The surface this binder covers is mostly an exposed beta sheet, with part of a helix running along one edge. Histidines and small side chains occupy the middle of the patch, while arginines and glutamates lie around it. It belongs to the bacterial ribosome hibernation promoting factor.

The target's sequence is: MKVNVRGVHLELTDAIKQHVQTHLIRPIERFFDDEAAELEIHLRDRNGPKGGADMECSVTVRLPHAATIHVTEVDDDLYKAIDLARDRLETASKRALERSQDRRRDEVPVGDLPPVR

The starting design, a helical minibinder of 78 residues, is: SLEIFEGMSYSEIYFYLWEQGMSMKEILEIIKKVFIRQVGGEYEAELDRLMEEGQKEHELTDVFNFMEEARAKKAAAQ

In silico complex, binder last:
Amino acid sequence: MKVNVRGVHLELTDAIKQHVQTHLIRPIERFFDDEAAELEIHLRDRNGPKGGADMECSVTVRLPHAATIHVTEVDDDLYKAIDLARDRLETASKRALERSQDRRRDEVPVGDLPPVR
Amino acid sequence: SLEIFEGMSYSEIYFYLWEQGMSMKEILEIIKKVFIRQVGGEYEAELDRLMEEGQKEHELTDVFNFMEEARAKKAAAQ
Repeated sequence: MKVNVRGVHLELTDAIKQHVQTHLIRPIERFFDDEAAELEIHLRDRNGPKGGADMECSVTVRLPHAATIHVTEVDDDLYKAIDLARDRLETASKRALERSQDRRRDEVPVGDLPPVR
Repeated sequence: SLEIFEGMSYSEIYFYLWEQGMSMKEILEIIKKVFIRQVGGEYEAELDRLMEEGQKEHELTDVFNFMEEARAKKAAAQ
């Protein structure tokens, strides 16, 4: 897996890099057992003078089959934004795989099937 | 000018503008204009719904994939 981490208006300290590696990159590498996938992680400090979360973690996964997964989380704690982004990314990835299969068939007890009169 | 985005994926356009300090809402307004220029307006209502949901859920997966699929279908039809 090719991984790129970028900071915009924020310093990528060793602590931030370690947290990204342990809490975002590693879980996602295990989820995508495919070294051809590309993972892009963008971290931004908005430094707003007022109101709400200022730290943003945006993550994009590009898969060999042209599927793109994109999630973003905002929190006033950068470390929490990273953790939330991991969780959302795992959920989005599972949903994208399930959509390709179209699993809307009703799974009912055998007695509900049309052949049972 | 919208021509500067020619040849870029919609996710690449997103992060180009994101690095300029733009908000998700502002970026999506620009990307919609790029999309309509490239694909036409017939998908605009569906894209609006996906962008609204994407902003609400902080997730643009469906937005990017919808736009890329529509662009690919138009290119294949030509």

Every structure and binding effect here is computed, not measured. Each trial makes one or two swaps in the template, meaning the best binder so far.

Which is predicted to bind more strongly, Trp18Phe or the template? Neither; they look equivalent, so the template stays. Trp18, on the binder's first helix, lies against the target's Val8, His42, Leu43, Arg44 and Glu56. Phenylalanine gives up Leu43 and a hydrogen bond to Glu56, but keeps the remaining packing and adds target Ser58. The smaller ring seems sufficient.

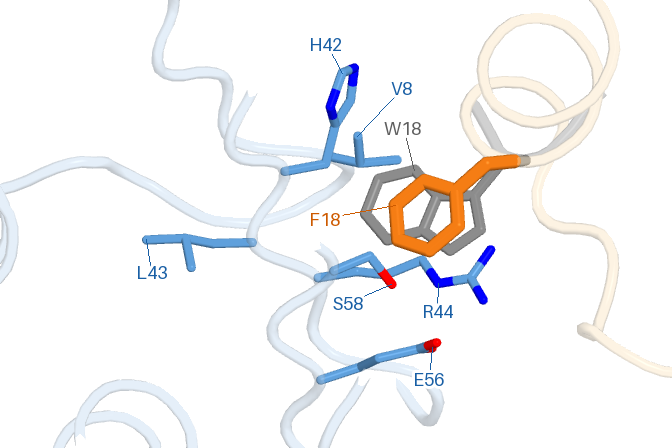
Trp18Phe, with the old side chain in gray, the new one in orange and target residues, including His42, Arg44 and Glu56, in blue. Here and below, any dashes link polar atoms that lie close in one sampled model; only those that persist from model to model count as bonds in the text.

Does pairing Trp18Phe with Glu19Asp help or harm? It helps predicted binding greatly, and both swaps enter the template. Phe18 again rests on the sheet. Next to it, Asp19 keeps the glutamate's salt bridge to target Arg6 and contact with Val8, and adds a hydrogen bond to His42. The binder's Phe15 and Phe64 also gain packing. Since Trp18Phe alone is neutral, the shorter acid probably supplies the gain, at least with phenylalanine beside it.

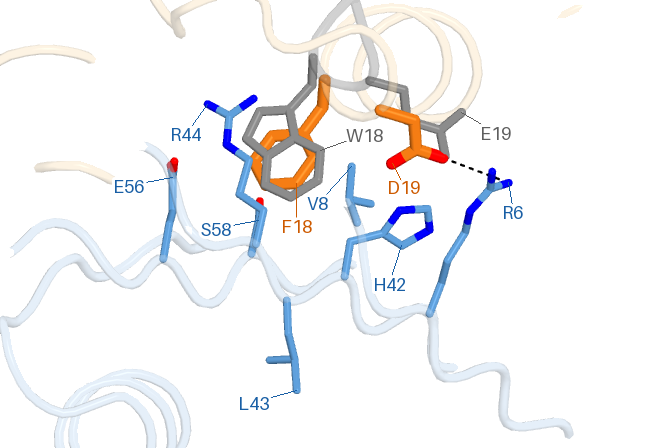
Trp18Phe and Glu19Asp beside target Arg6, Val8, His42 and Arg44.

Does Thr61Ile improve recognition of the target? No, modelled recognition worsens sharply. Thr61, on the binder's fourth helix, touches target Ile69 and hydrogen-bonds to the backbone of His70. Isoleucine keeps Ile69 and reaches the target's Ala67 and Ala96, but has no hydroxyl for that bond. Extra nonpolar contact apparently cannot replace it.

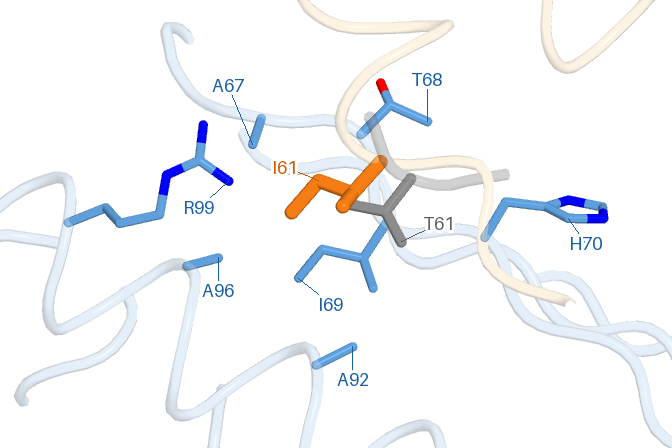
Thr61Ile among target Ala67, Ile69, His70 and Ala96.

In which direction do Ser11Trp and Glu59Met push binding? Steeply downward, in the prediction. Ser11, on the binder's first helix, only grazes the target, as does tryptophan. Glu59, in the loop before the binder's fourth helix, forms a salt bridge with target Arg95, which methionine loses while packing against Val71 and Arg88. The missing charge is a plausible cause, though neither swap is tested alone.

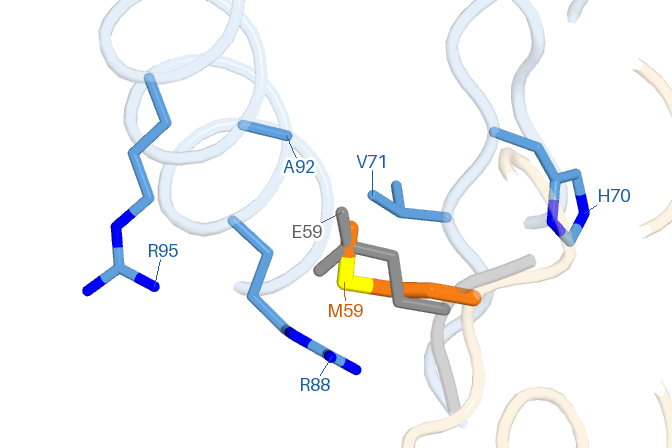
Glu59Met near target Val71, Arg88 and Arg95.

What does Tyr14Arg do to binding? It is predicted to impair it severely. Tyr14, on the binder's first helix, rests against target His70. Arginine instead hydrogen-bonds to the target's Ser58, Thr60 and His70 and to the backbone of Val59 and Val71. Meanwhile the binder's loop shifts its contacts, and its His58 loses a backbone pairing with target Thr72. Lost ring packing and a disturbed loop may outweigh the new bonds.

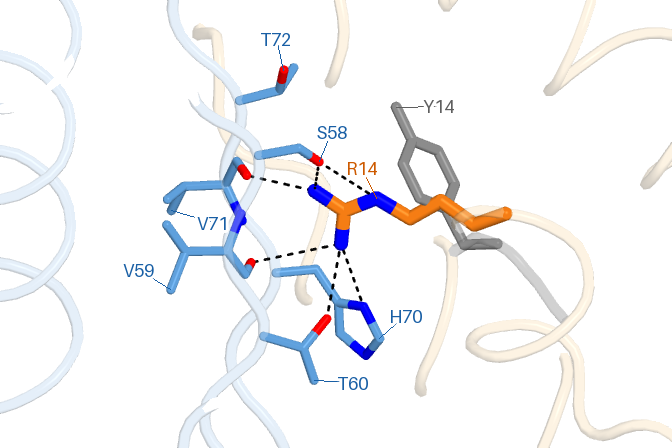
Tyr14Arg with target Ser58, Thr60, His70 and Thr72.

How does a variant with Glu57Leu and Thr61Tyr rank against the template? The template is expected to bind far more strongly. Position 57, on the binder's third helix, keeps its backbone hydrogen bond to target Arg88. Tyrosine at 61 reaches the target's Ala67, Ala96 and Arg99 but drops the bond to the His70 backbone, and binder Asn65 loses its hold on target Thr68. The resemblance to Thr61Ile casts suspicion on the tyrosine without clearing the leucine.

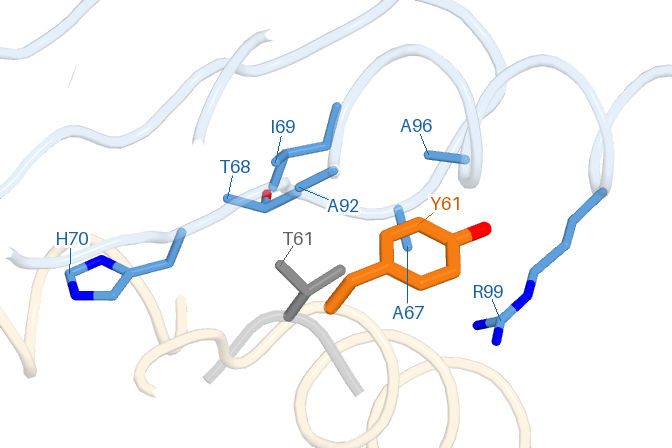
Thr61Tyr among target Ala67, Ile69, His70, Ala96 and Arg99.

Plainly put, does Phe18Asp help or harm? It harms computed binding badly. The binder's Phe18 covers the target's His42, Arg44, Glu56 and Ser58, whereas the aspartate variant cannot be placed reliably, leaving no new contacts to read. Removing the ring and bringing an acid near target Glu56 could both be costly.

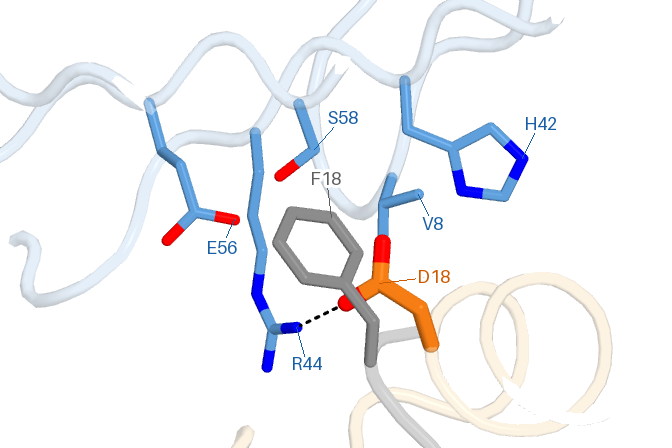
Phe18Asp with target His42, Arg44, Glu56 and Ser58.

Is the target better recognized with Phe15Trp? No, predicted recognition is much worse. Phe15, on the binder's first helix, lies across the target's Glu40, His42, Ser58, Val59 and Thr60. Tryptophan keeps them all and adds His70, so the contacts do not explain the loss. The larger ring may simply fit less comfortably.

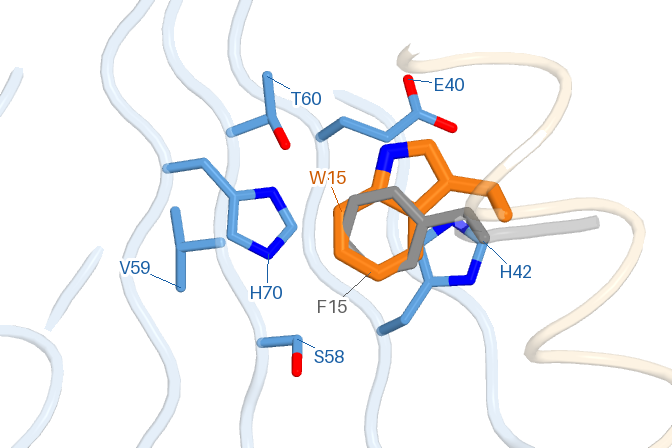
Phe15Trp with target Glu40, His42, Ser58, Thr60 and His70.

Which way does Phe18Gln move binding? Far downward, as modelled. The variant has no trustworthy bound arrangement to compare with the ring's seat on target His42 and Arg44. Glutamine is uncharged, which suggests that the trouble with aspartate goes beyond charge to the loss of the ring itself.

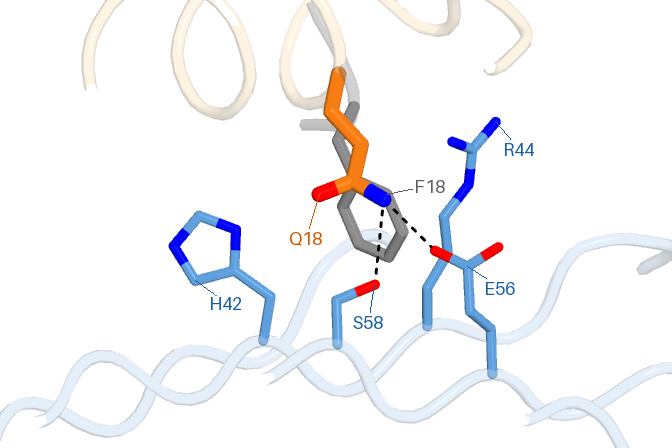
Phe18Gln with target His42, Arg44, Glu56 and Ser58.

What happens when Phe15Tyr accompanies Phe18Gln? Predicted binding is heavily impaired. In the template, both phenylalanines press on the target's His42 and Ser58; with the swaps, the binder's placement is uncertain. Phe18Gln is already very damaging alone, so this shows only that tyrosine at 15 does not rescue it.

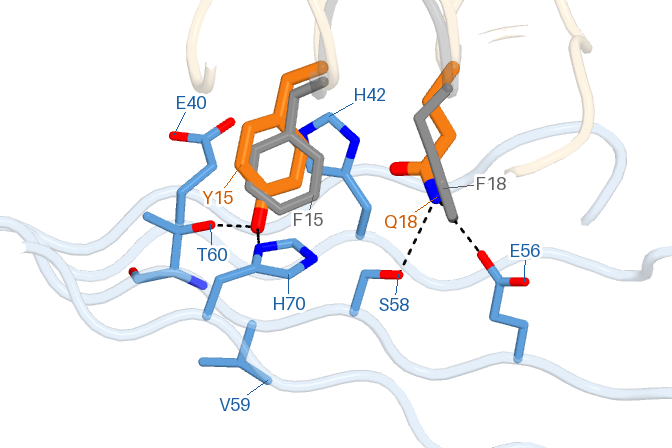
Phe15Tyr and Phe18Gln with target Glu40, His42, Glu56 and Ser58.

Which holds the target more strongly, Glu59His or the template? The template, according to the prediction. Histidine in this binder loop gives up the salt bridge to target Arg95 and merely brushes His70, Val71 and Arg88. The binder's Leu60 also loses its backbone pairing with target His70. An acid seems better suited to the target's arginine-rich helix.

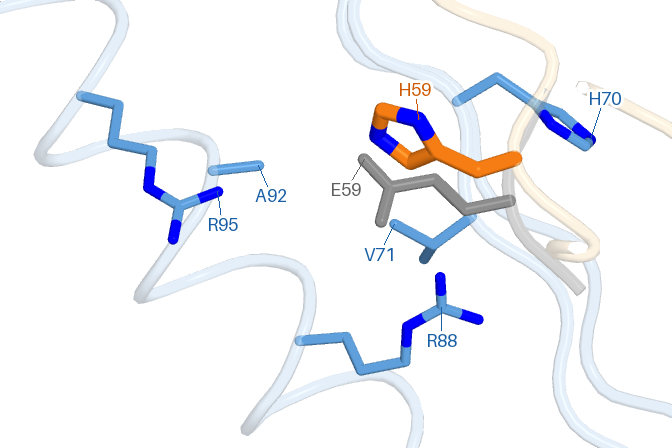
Glu59His near target His70, Val71, Arg88 and Arg95.

Do His58Tyr and Glu59Tyr together help or harm? They harm predicted binding. The binder's Tyr58 preserves the backbone pairing with target Thr72 and adds contacts with Val74 and Arg88. Its Tyr59 leans on target Val71 and Arg88, but the salt bridge to Arg95 is gone. That loss recurs in every replacement of Glu59, although these two swaps cannot be judged separately.

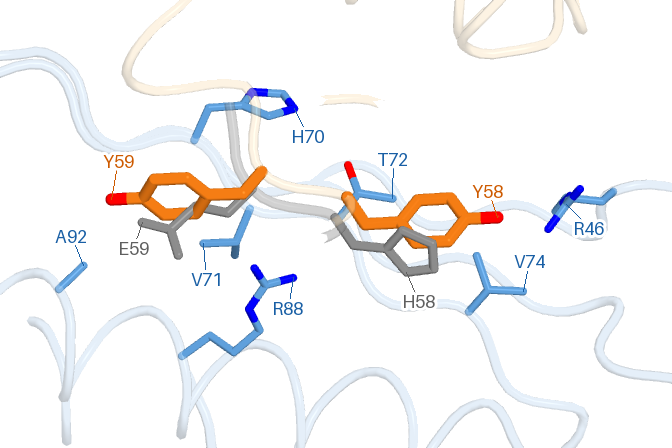
His58Tyr and Glu59Tyr beside target Val71, Thr72, Val74 and Arg88.

Does Phe18Glu confer better recognition? No, computed recognition falls sharply. An acid might in principle pair with target Arg44, but no dependable complex emerges. Like aspartate and glutamine, glutamate lacks the broad nonpolar face that the binder's phenylalanine lays on the sheet, which is the likeliest explanation.

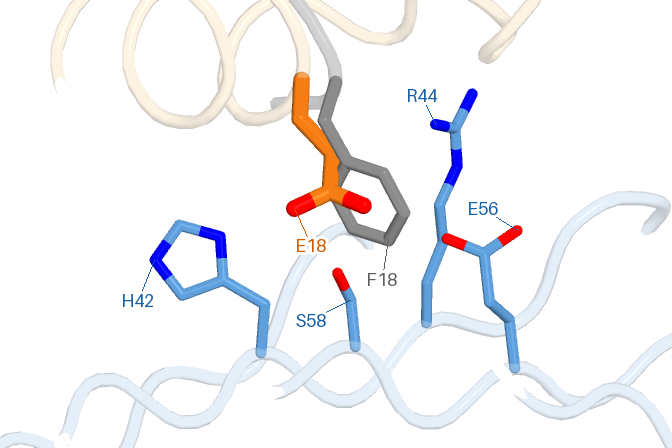
Phe18Glu with target His42, Arg44, Glu56 and Ser58.

Where does Asp19Ser send binding? A long way down, by prediction. Serine on the binder's first helix still touches target Val8, but loses both the salt bridge to Arg6 and the hydrogen bond to His42. Shortness alone is therefore unlikely to be aspartate's advantage over glutamate. The position appears to need a carboxylate at a particular reach.

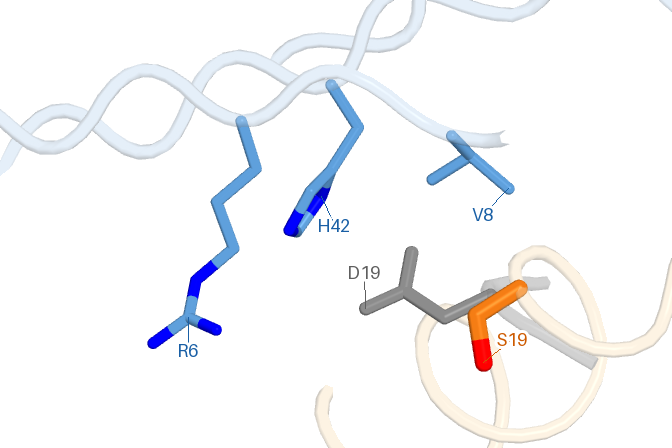
Asp19Ser beside target Arg6, Val8 and His42.

What effect does Met24Asn have? It enhances predicted binding and joins the template. Met24, on the binder's second helix, touches target Thr72, while asparagine hydrogen-bonds to target Glu56, the acid that Trp18 engages in the starting design. Elsewhere, binder Tyr14 gains a hydrogen bond to target Ser58, and binder His58 gains one to target Glu73. The benefit may come from both the new partner for Glu56 and these adjustments.

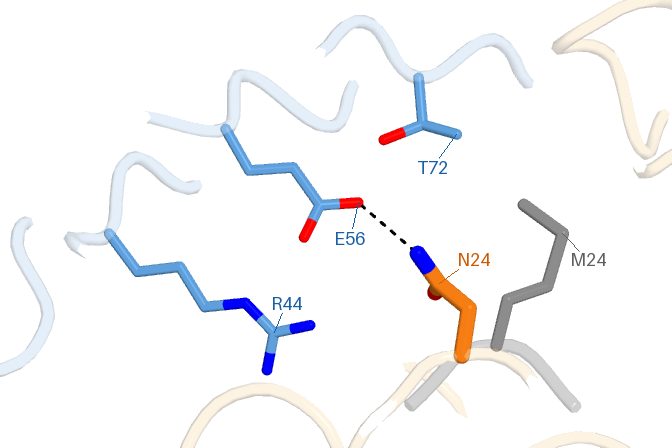
Met24Asn near target Arg44, Glu56 and Thr72.

Between His58Arg and this template, which binds more strongly? The variant appears stronger in the model, and it becomes the template. Arginine retains the binder loop's backbone pairing with target Thr72 and turns the hydrogen bond with Glu73 into a salt bridge. It also brings positive charge close to target Arg88, but the attraction seems to outweigh the repulsion.

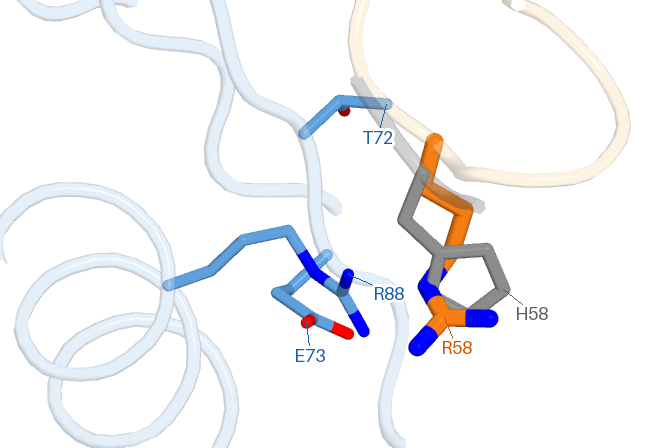
His58Arg beside target Thr72, Glu73 and Arg88.

Is Asn24His a help or a harm? A large harm to predicted binding. Histidine loses the asparagine's hydrogen bond to target Glu56 and only skims Arg44 and Thr72. The bond from binder Tyr14 to target Ser58 disappears too. The bulkier ring probably cannot put a hydrogen bond donor where the amide does.

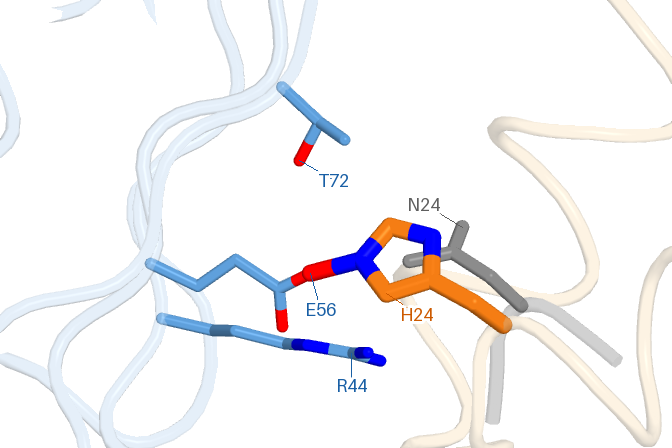
Asn24His near target Arg44, Glu56 and Thr72.

Does Phe18Gln improve recognition now that the template carries Asn24 and Arg58? No, modelled recognition is again far worse. This time the contacts can be read: glutamine touches target His42 and hydrogen-bonds to Glu56 and Ser58, but loses the ring's wider packing and the backbone bond to Arg44. Even with partners available, a polar side chain seems a poor substitute.

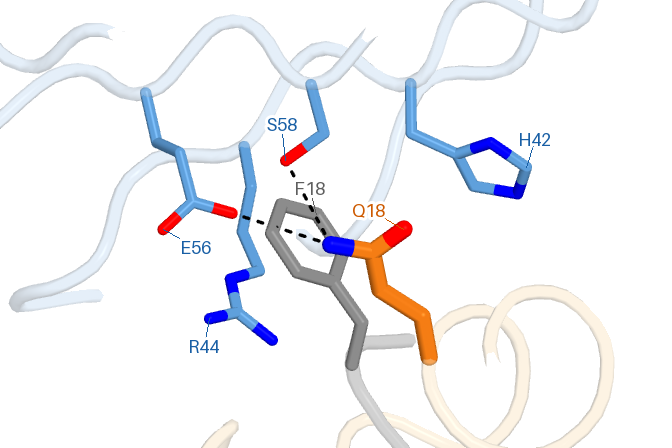
Phe18Gln among target His42, Arg44, Glu56 and Ser58.

In which direction does Phe18His push binding? Strongly downward, as computed. Histidine hydrogen-bonds to the target's His42, Arg44 and Glu56, but no longer packs against Glu56 or Ser58. Next door, binder Asp19 loses its bond to target His42 and its contact with Val8. Aromaticity alone appears insufficient, since the rings that do well here are larger and less polar.

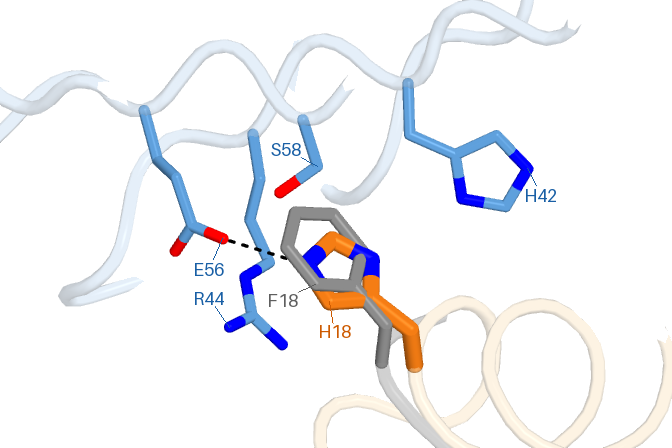
Phe18His among target His42, Arg44, Glu56 and Ser58.

The best design overall carries Trp18Phe, Glu19Asp, Met24Asn and His58Arg. It is predicted to bind far better than the start, and its interface is modelled with confidence.

Its sequence is: SLEIFEGMSYSEIYFYLFDQGMSNKEILEIIKKVFIRQVGGEYEAELDRLMEEGQKERELTDVFNFMEEARAKKAAAQ

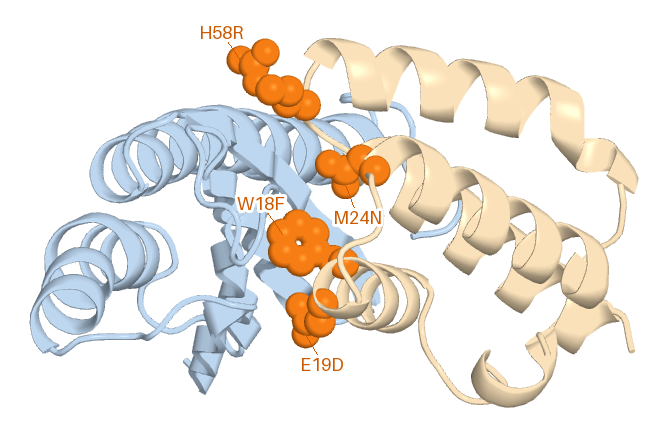
The final complex, with the target in pale blue, the binder in pale orange and the side chains that differ from the start as orange spheres.

Against this target, the predictions favor a first helix that lays aromatic side chains on the sheet: tyrosine at 14 against target His70, phenylalanine at 15, and phenylalanine or, in the starting context, tryptophan at 18 over target His42 and Arg44. Around them, they favor closely matched polar groups. On one side, binder Asp19 meets target Arg6 and His42, and binder Asn24 meets target Glu56. On the other, the binder's Arg58 and Glu59 pair with the target's Glu73 and Arg95 respectively, while the backbone of its Arg58 and Leu60 and the hydroxyl of its Thr61 hold the target strand at Thr72 and His70.

The predictions disfavor polar or acidic residues at binder position 18, tryptophan at 15, arginine at 14 and histidine at 24, as well as giving up the acids at 19 and 59 or the threonine at 61. Several of those variants gain contacts and still rank lower, so a new contact should be weighed against the ring packing, salt bridge or backbone bond it displaces.